# Fitting a Helical Binder to a Cellvibrio BLUF Domain

A phenylalanine sits on a short helix in the middle of our site, with polar residues beside it and hydrophobic patches beyond. It belongs to our target, a BLUF domain-containing protein from Cellvibrio, and facing it is an 82-residue minibinder that presents two helices. Every structure here is a prediction, and every change in binding is a computer's judgment of that structure, with nothing measured.

The target sequence: MICIVYISSAKLGLTYGEILNIVEDSRMNNEKSGLTGLLLFNSGNFMQLVEGAESAVDALYRKIEKDRRHREVKLLLSEPITHRNFSNWTMGFKDIEKLQEMNPEILNSFLTDELNFSVYQKNPYKALKFLETFKRIV

The starting binder: NEEQEKRNKEDKAWYEKLKRNLAELEQQLASLEKKLKEAEGKDPKEVARLKRMIKVVKLLMRFPETLMELIEEDLERRRAQQ

This is the structural model for those sequences.
Amino acid sequence: MICIVYISSAKLGLTYGEILNIVEDSRMNNEKSGLTGLLLFNSGNFMQLVEGAESAVDALYRKIEKDRRHREVKLLLSEPITHRNFSNWTMGFKDIEKLQEMNPEILNSFLTDELNFSVYQKNPYKALKFLETFKRIV
Amino acid sequence: NEEQEKRNKEDKAWYEKLKRNLAELEQQLASLEKKLKEAEGKDPKEVARLKRMIKVVKLLMRFPETLMELIEEDLERRRAQQ
């Protein structure tokens, strides 16, 4: 089995409903392919951790690279694993930006410091710890 | 070794940044709770709004709290290996 972590950016101009379609498509594909992990969206960026059979993970990643709804797809981590870290998870979605839009009076440096997923491009250790945080919270 | 010391230094800096982030959220929570206490029994729309905001702030606080715990666990694990 293999674990990958990747980031991507949503195509400019997508509606929130179109972004939710990307999330639902990912959930359905992962369920069919025996894949587990997490999918996050914040500020137009996706971060996903995926675990499963190497062929299934590779097929998913190739689909993501060709998906016109994504731009700037970048692989952060690819490692062999002997067991799943997220085996009790169907793919989840958290939209922290939506929560802040509903409550604009909430301002915090954490949102700008740690939820700017582009900073994780050079630090896969941080990306993995952040995704583990979602498992513990949910 | 030198690699482990670098990682420990980076993790400690990250921990301190998260601690500041959490302190900001704690200040926002305390302010919201004070406003909620003042609005109770007077303005039911304001009470409902404040309760929603408190719920969001508490959810946001779970992230730096959990990351700080994970960092502490890693630092302790590395210290015990010395």
């Amino acid at each position: 089995m293999i674990c990958i972590v990747y980031i991507s950016s949503a195509k400019l101009g997508l509606t929130y409903g179109e972004i939710l379609n990307i999330v639902e498509d990912s959930r359905m594909n992962n369920e069919k392919s025996g894949l587990t992990g997490l999918l996050l969206f914040n500020s137009g960026n996706f971060m996903q951790l995926v675990e499963g059979a190497e062929s299934a993970v590779d097929a998913l990643y190739r689909k993501i690279e060709k998906d016109r709804r994504h731009r700037e797809v970048k692989l952060l981590l690819s490692e062999p694993i002997t067991h799943r870290n997220f085996s009790n998870w169907t793919m989840g979605f958290k939209d922290i930006e939506k929560l802040q839009e509903m409550n604009p009076e909430i301002l915090n440096s954490f949102l700008t410091d740690e939820l700017n997923f582009s900073v994780y491009q050079k630090n896969p250790y941080k990306a993995l710890k952040f995704l583990e945080t979602f498992k513990r919270i949910v | 070794n030198e690699e482990q010391e670098k990682r420990n230094k980076e993790d400690k800096a990250w921990y301190e940044k998260l601690k500041r982030n959490l302190a900001e959220l704690e200040q926002q929570l305390a302010s919201l709770e004070k406003k909620l206490k003042e609005a109770e029994g007077k303005d039911p729309k304001e009470v409902a709004r404040l309760k929603r905001m408190i719920k969001v702030v508490k959810l946001l606080m779970r992230f730096p709290e959990t990351l700080m715990e994970l960092i502490e666990e890693d630092l302790e694990r590395r210290r015990a290996q010395q």

That phenylalanine is the target's F110. Mutations are always in the binder, and each mutant is compared with the parent, the best design up to that point.

## Around F110 and the flanks

Does Q28I hurt or help predicted binding? It hurts. In the parent, Q28 on the first helix rests against the target's L107. Isoleucine might seem a natural partner for leucine, yet the mutant has no reliable bound arrangement. Perhaps this edge needs glutamine's reach or polar tip. We keep Q28.

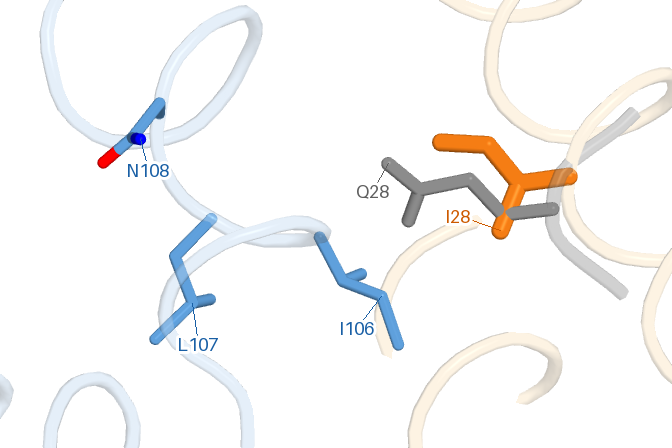
Q28I is shown near the target's I106, L107 and N108, with old side chains gray, new ones orange and target residues blue in the close-ups. In every panel, a dashed line is a polar contact in that particular model; the text counts only contacts that most of the models share.

Say we engineer L25F/F63I/P64V into the binder: gain, loss, or no real change? A predicted gain. L25 has no lasting contact, whereas F25 reaches the target's N108 and F110. On the second helix, I63 keeps the target's F134 and I137 but lets go of F110 and T133, while V64 meets F110 as proline did. The binder's K17 also gains a salt bridge to the target's D113. Added aromatic packing and a helix relieved of proline could both help, though we cannot divide the credit. This becomes the parent.

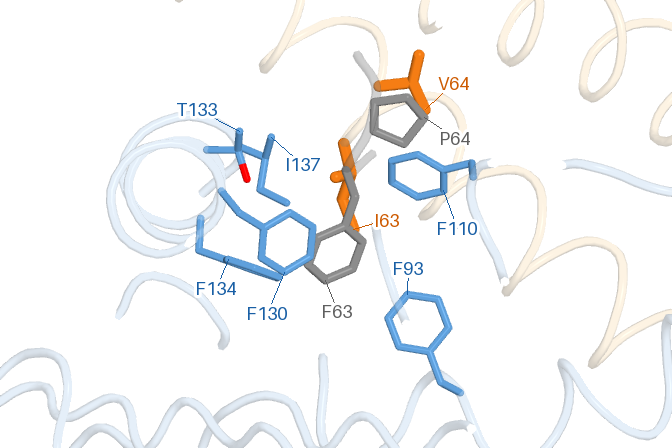
F63I/P64V is shown by the target's F110, F134 and I137, with the old binder laid onto the new pose.

Does K17R/L70Q/E73T weaken or strengthen modelled binding? It weakens it, leaving the binder's position uncertain. In the parent, K17 pairs with the target's D113, L70 lies against its E132, T133 and R136, and E73 pairs with R136. Arginine retains a positive charge, but glutamine is less hydrophobic than leucine and threonine cannot form a salt bridge. Any of these changes may matter, and none is kept.

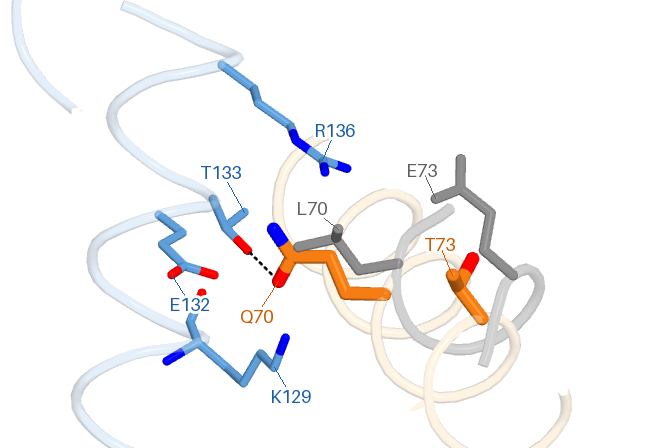
L70Q/E73T is shown facing the target's K129, E132, T133 and R136.

Suppose L32Q is present: do we expect a poorer binder? No, one about as good as before. L32, on the first helix, only grazes the target's L99, and Q32 only grazes its E105. This fringe position seems to contribute little, so the parent stands.

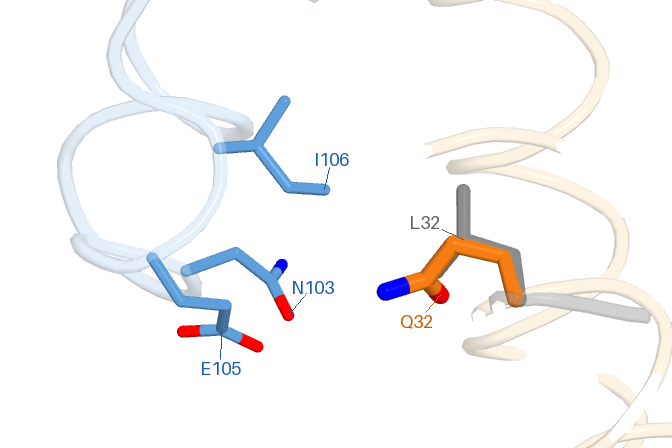
L32Q is shown near the target's N103, E105 and I106, with the old binder laid onto the new pose.

## The first helix and the target's N108 and S109

Does N21L improve predicted recognition of the target? No, recognition worsens greatly. N21 hydrogen-bonds to the target's N108 and S109 while lying against F110. Leucine is similar in size but its side chain cannot make those bonds, which plausibly explains why no dependable complex emerges. We discard it.

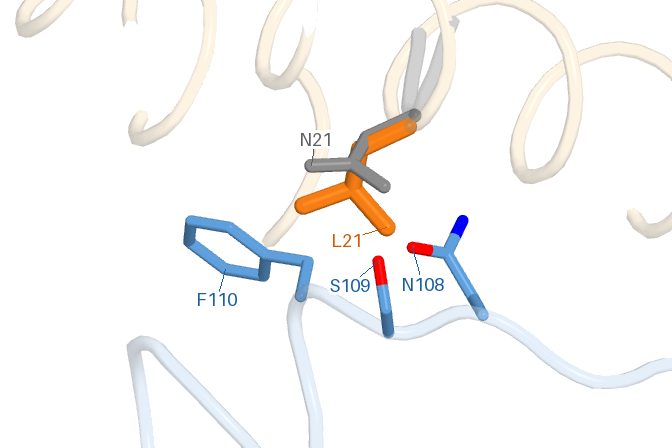
N21L is laid onto the parent's pose beside the target's N108, S109 and F110.

What does N21D do to computed affinity? It raises it. Aspartate keeps the hydrogen bond to the target's S109 and the contact with F110, and makes a backbone hydrogen bond with N108. Meanwhile the binder's K17 gains a hydrogen bond to S109 and a salt bridge to the target's E114. D21 itself sits near E114, an unfavorable pairing of like charges, but the polar network apparently outweighs that cost. This is our new parent.

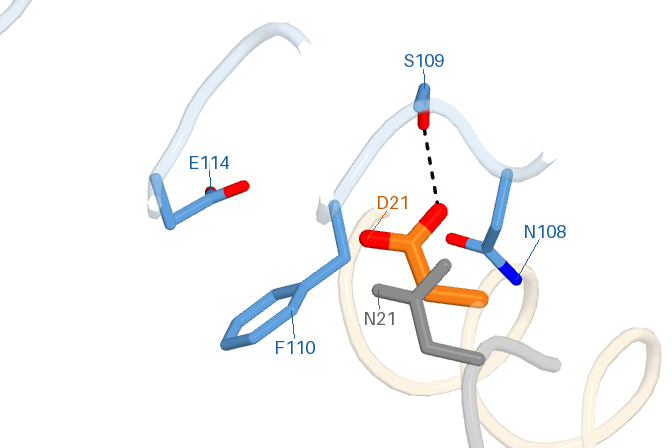
N21D is shown with the target's N108, S109, F110 and E114.

Does R7Y/E24F/R52L hurt or help in the model? It hurts badly, and the binder finds no convincing placement. In the parent, R7 leans on the target's Y125, E24 brushes its L107 to S109 stretch, and R52, on the second helix, meets its M102. Swapping charged residues for more hydrophobic ones may suit these margins poorly, but no single mutation can be blamed. The parent stays.

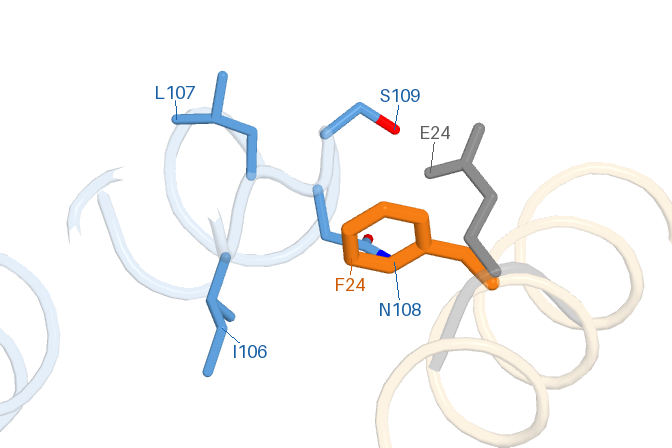
E24F is laid onto the parent's pose beside the target's I106, L107, N108 and S109.

Say we introduce F25W: gain, loss, or no real change? A large predicted loss. F25 fits against the target's N108 and F110, while the tryptophan mutant yields no trustworthy pose. The space probably accommodates a single ring more easily than a fused pair. We keep F25.

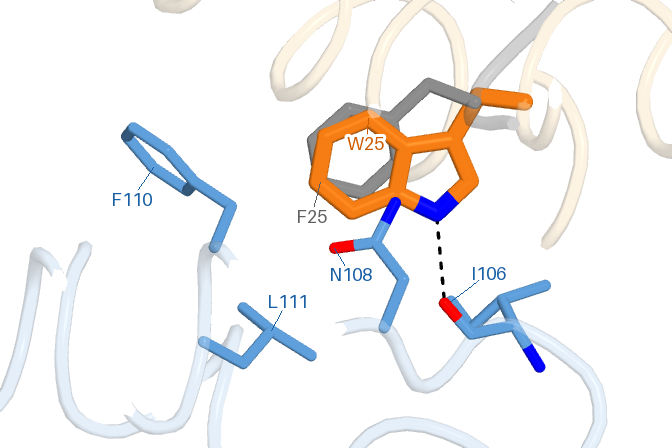
F25W is shown among the target's I106, N108, F110 and L111.

## The second helix and the hydrophobic face

Does V56H weaken or strengthen predicted binding? It strengthens it. Valine and histidine both lie against the target's L99, so the contacts alone do not explain the gain. The ring may simply cover that leucine better. H56 is carried forward.

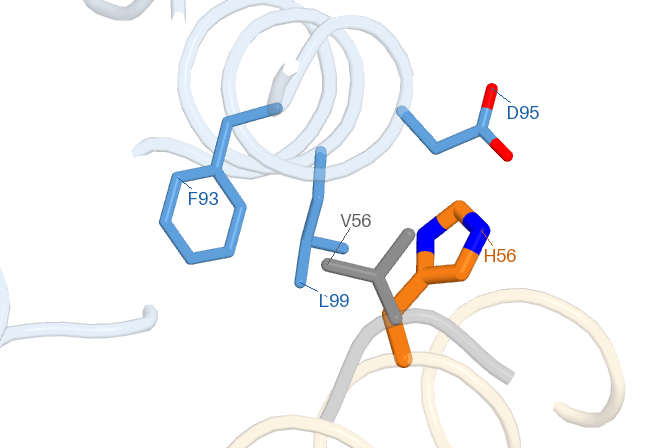
V56H is shown near the target's F93, D95 and L99.

Suppose D21F/V64N/L70M is present: do we expect a poorer binder? Yes, a far poorer one, with no credible pose. F21 cannot make aspartate's side-chain hydrogen bonds, N64 replaces a hydrophobic partner of the target's F110 with an amide, and M70 alters the side chain spanning its K129, E132, T133 and R136. The result echoes N21L, although this mutant cannot isolate position 21. We drop it.

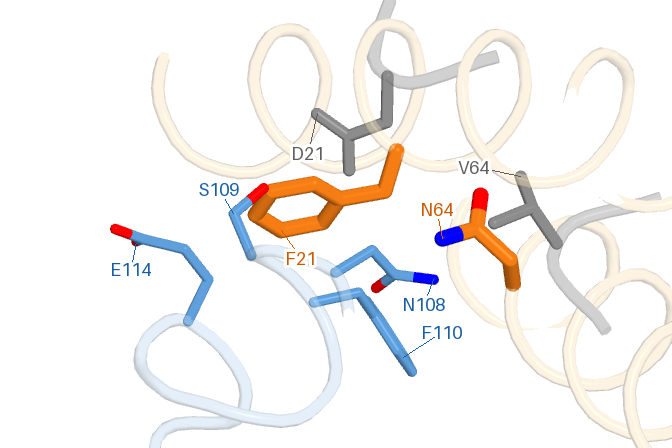
D21F/V64N is shown with the target's N108, S109, F110 and E114.

Does E10D/L60M/D74S improve modelled recognition? No, recognition falls sharply, and the bound arrangement becomes uncertain. In the parent, E10 on the first helix hydrogen-bonds to the target's N123, L60 nestles against its I96 and L111, and D74 pairs with its K129. Shortened reach, altered packing or the missing charge could each contribute. The parent is unchanged.

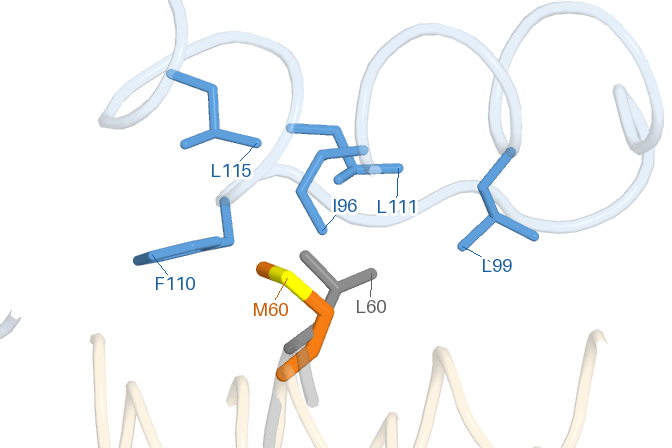
L60M is laid onto the parent's pose near the target's I96, L99, F110 and L111.

What does M53N/I63Y/D74Q do to predicted affinity? It lowers it steeply, without a dependable complex to inspect. The parent's M53 touches the target's N103 and I106, and I63 sits among its F93, F110, F134 and I137, where tyrosine's bulk and hydroxyl may be awkward. Position 74 again loses the charge that pairs with the target's K129, which is suggestive but does not establish the cause. None of these is kept.

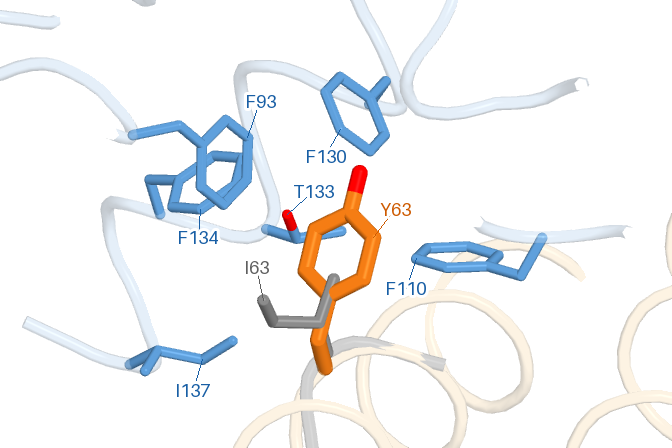
I63Y is laid onto the parent's pose among the target's F93, F110, F134 and I137.

Does L59Y hurt or help computed binding? It helps. L59 only skims the target's I96 and I137, whereas tyrosine settles against its L99. The binder's L60 loses contact with I96, but fuller coverage of L99 seems to repay that. This becomes the parent.

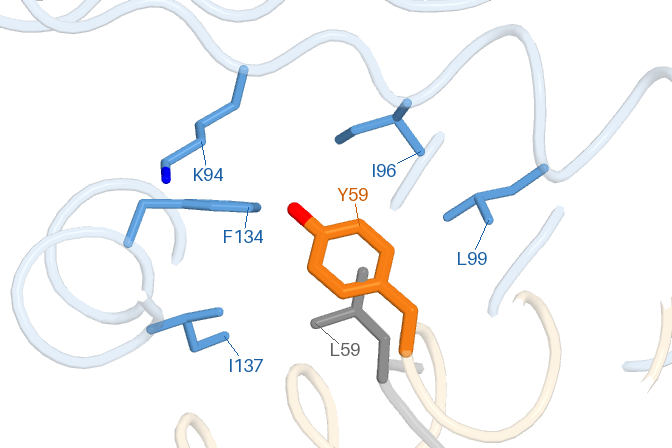
L59Y is shown near the target's K94, I96, L99 and I137.

Say we engineer in V64L: gain, loss, or no real change? No real change is predicted. Both side chains touch the target's F110, and although the binder's D21 gains a hydrogen bond to the F110 backbone, no clear benefit follows. Either aliphatic residue appears adequate, and we keep valine.

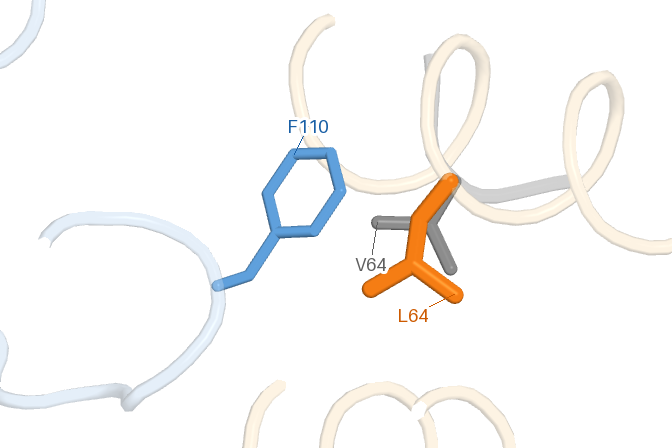
V64L is shown against the target's F110.

## The rim of the interface

Does M53K/I71Q/E73D weaken or strengthen predicted binding? It weakens it greatly. K53 lies against the target's M102 and N103, which methionine only brushes. Q71 hydrogen-bonds to the target's K129, which isoleucine hardly reaches, and the binder's E24 gains a hydrogen bond to the target's N108. But the shorter D73 loses glutamate's salt bridge to the target's R136. That loss is a plausible contributor, though untested alone, and the added contacts do not rescue the mutant. The parent stands.

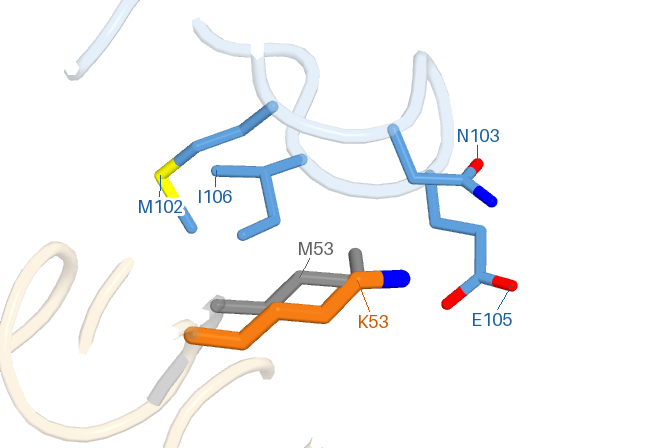
M53K is shown beside the target's M102, N103, E105 and I106.

Suppose D11F is present: do we expect a poorer binder? Yes, a much poorer one, with no reliable placement. D11, early in the first helix, has no persistent target contact in this parent, so lost contacts cannot explain the result. A bulky ring may disturb the binder or its approach to the target's Y125. We keep D11.

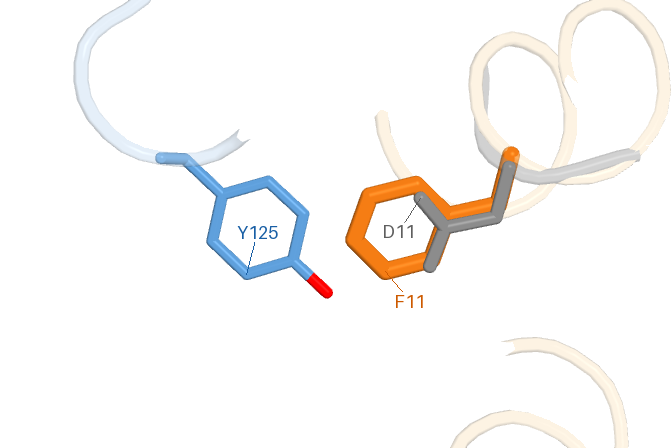
D11F is laid onto the parent's pose near the target's Y125.

## What the target wants

The best design carries N21D/L25F/V56H/L59Y/F63I/P64V. It is predicted to bind far better than the starting binder, with a confidently modelled interface.

Its sequence: NEEQEKRNKEDKAWYEKLKRDLAEFEQQLASLEKKLKEAEGKDPKEVARLKRMIKHVKYLMRIVETLMELIEEDLERRRAQQ

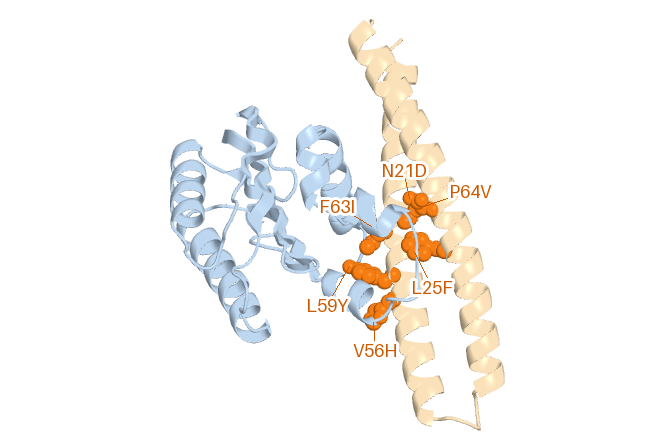
The final complex shows the target in pale blue and the binder in pale orange, with side chains that differ from the start as orange spheres.

The predictions favor surrounding the target's F110 with hydrophobic side chains: L18, phenylalanine at 25, I63, and valine or leucine at 64. Beside them, position 21 does best with a small hydrogen-bonding residue, preferably aspartate, facing the target's N108 and S109. Rings at binder positions 56 and 59 suit the target's L99, while the binder's T66, L67 and L70 cover the helix around the target's T133.

Around this core, the favored design keeps the binder's Q28 by the target's L107, W14 against its K126 and K129, and K17 paired with its D113 and E114. Acidic residues at binder positions 69, 73 and 74 answer the target's R136 and K129.

The predictions argue against a hydrophobic residue at 21, tryptophan at 25, isoleucine at 28 and phenylalanine at 11. Shortening or neutralizing the acids at 73 and 74 also looks risky, though that evidence comes only from combined mutations.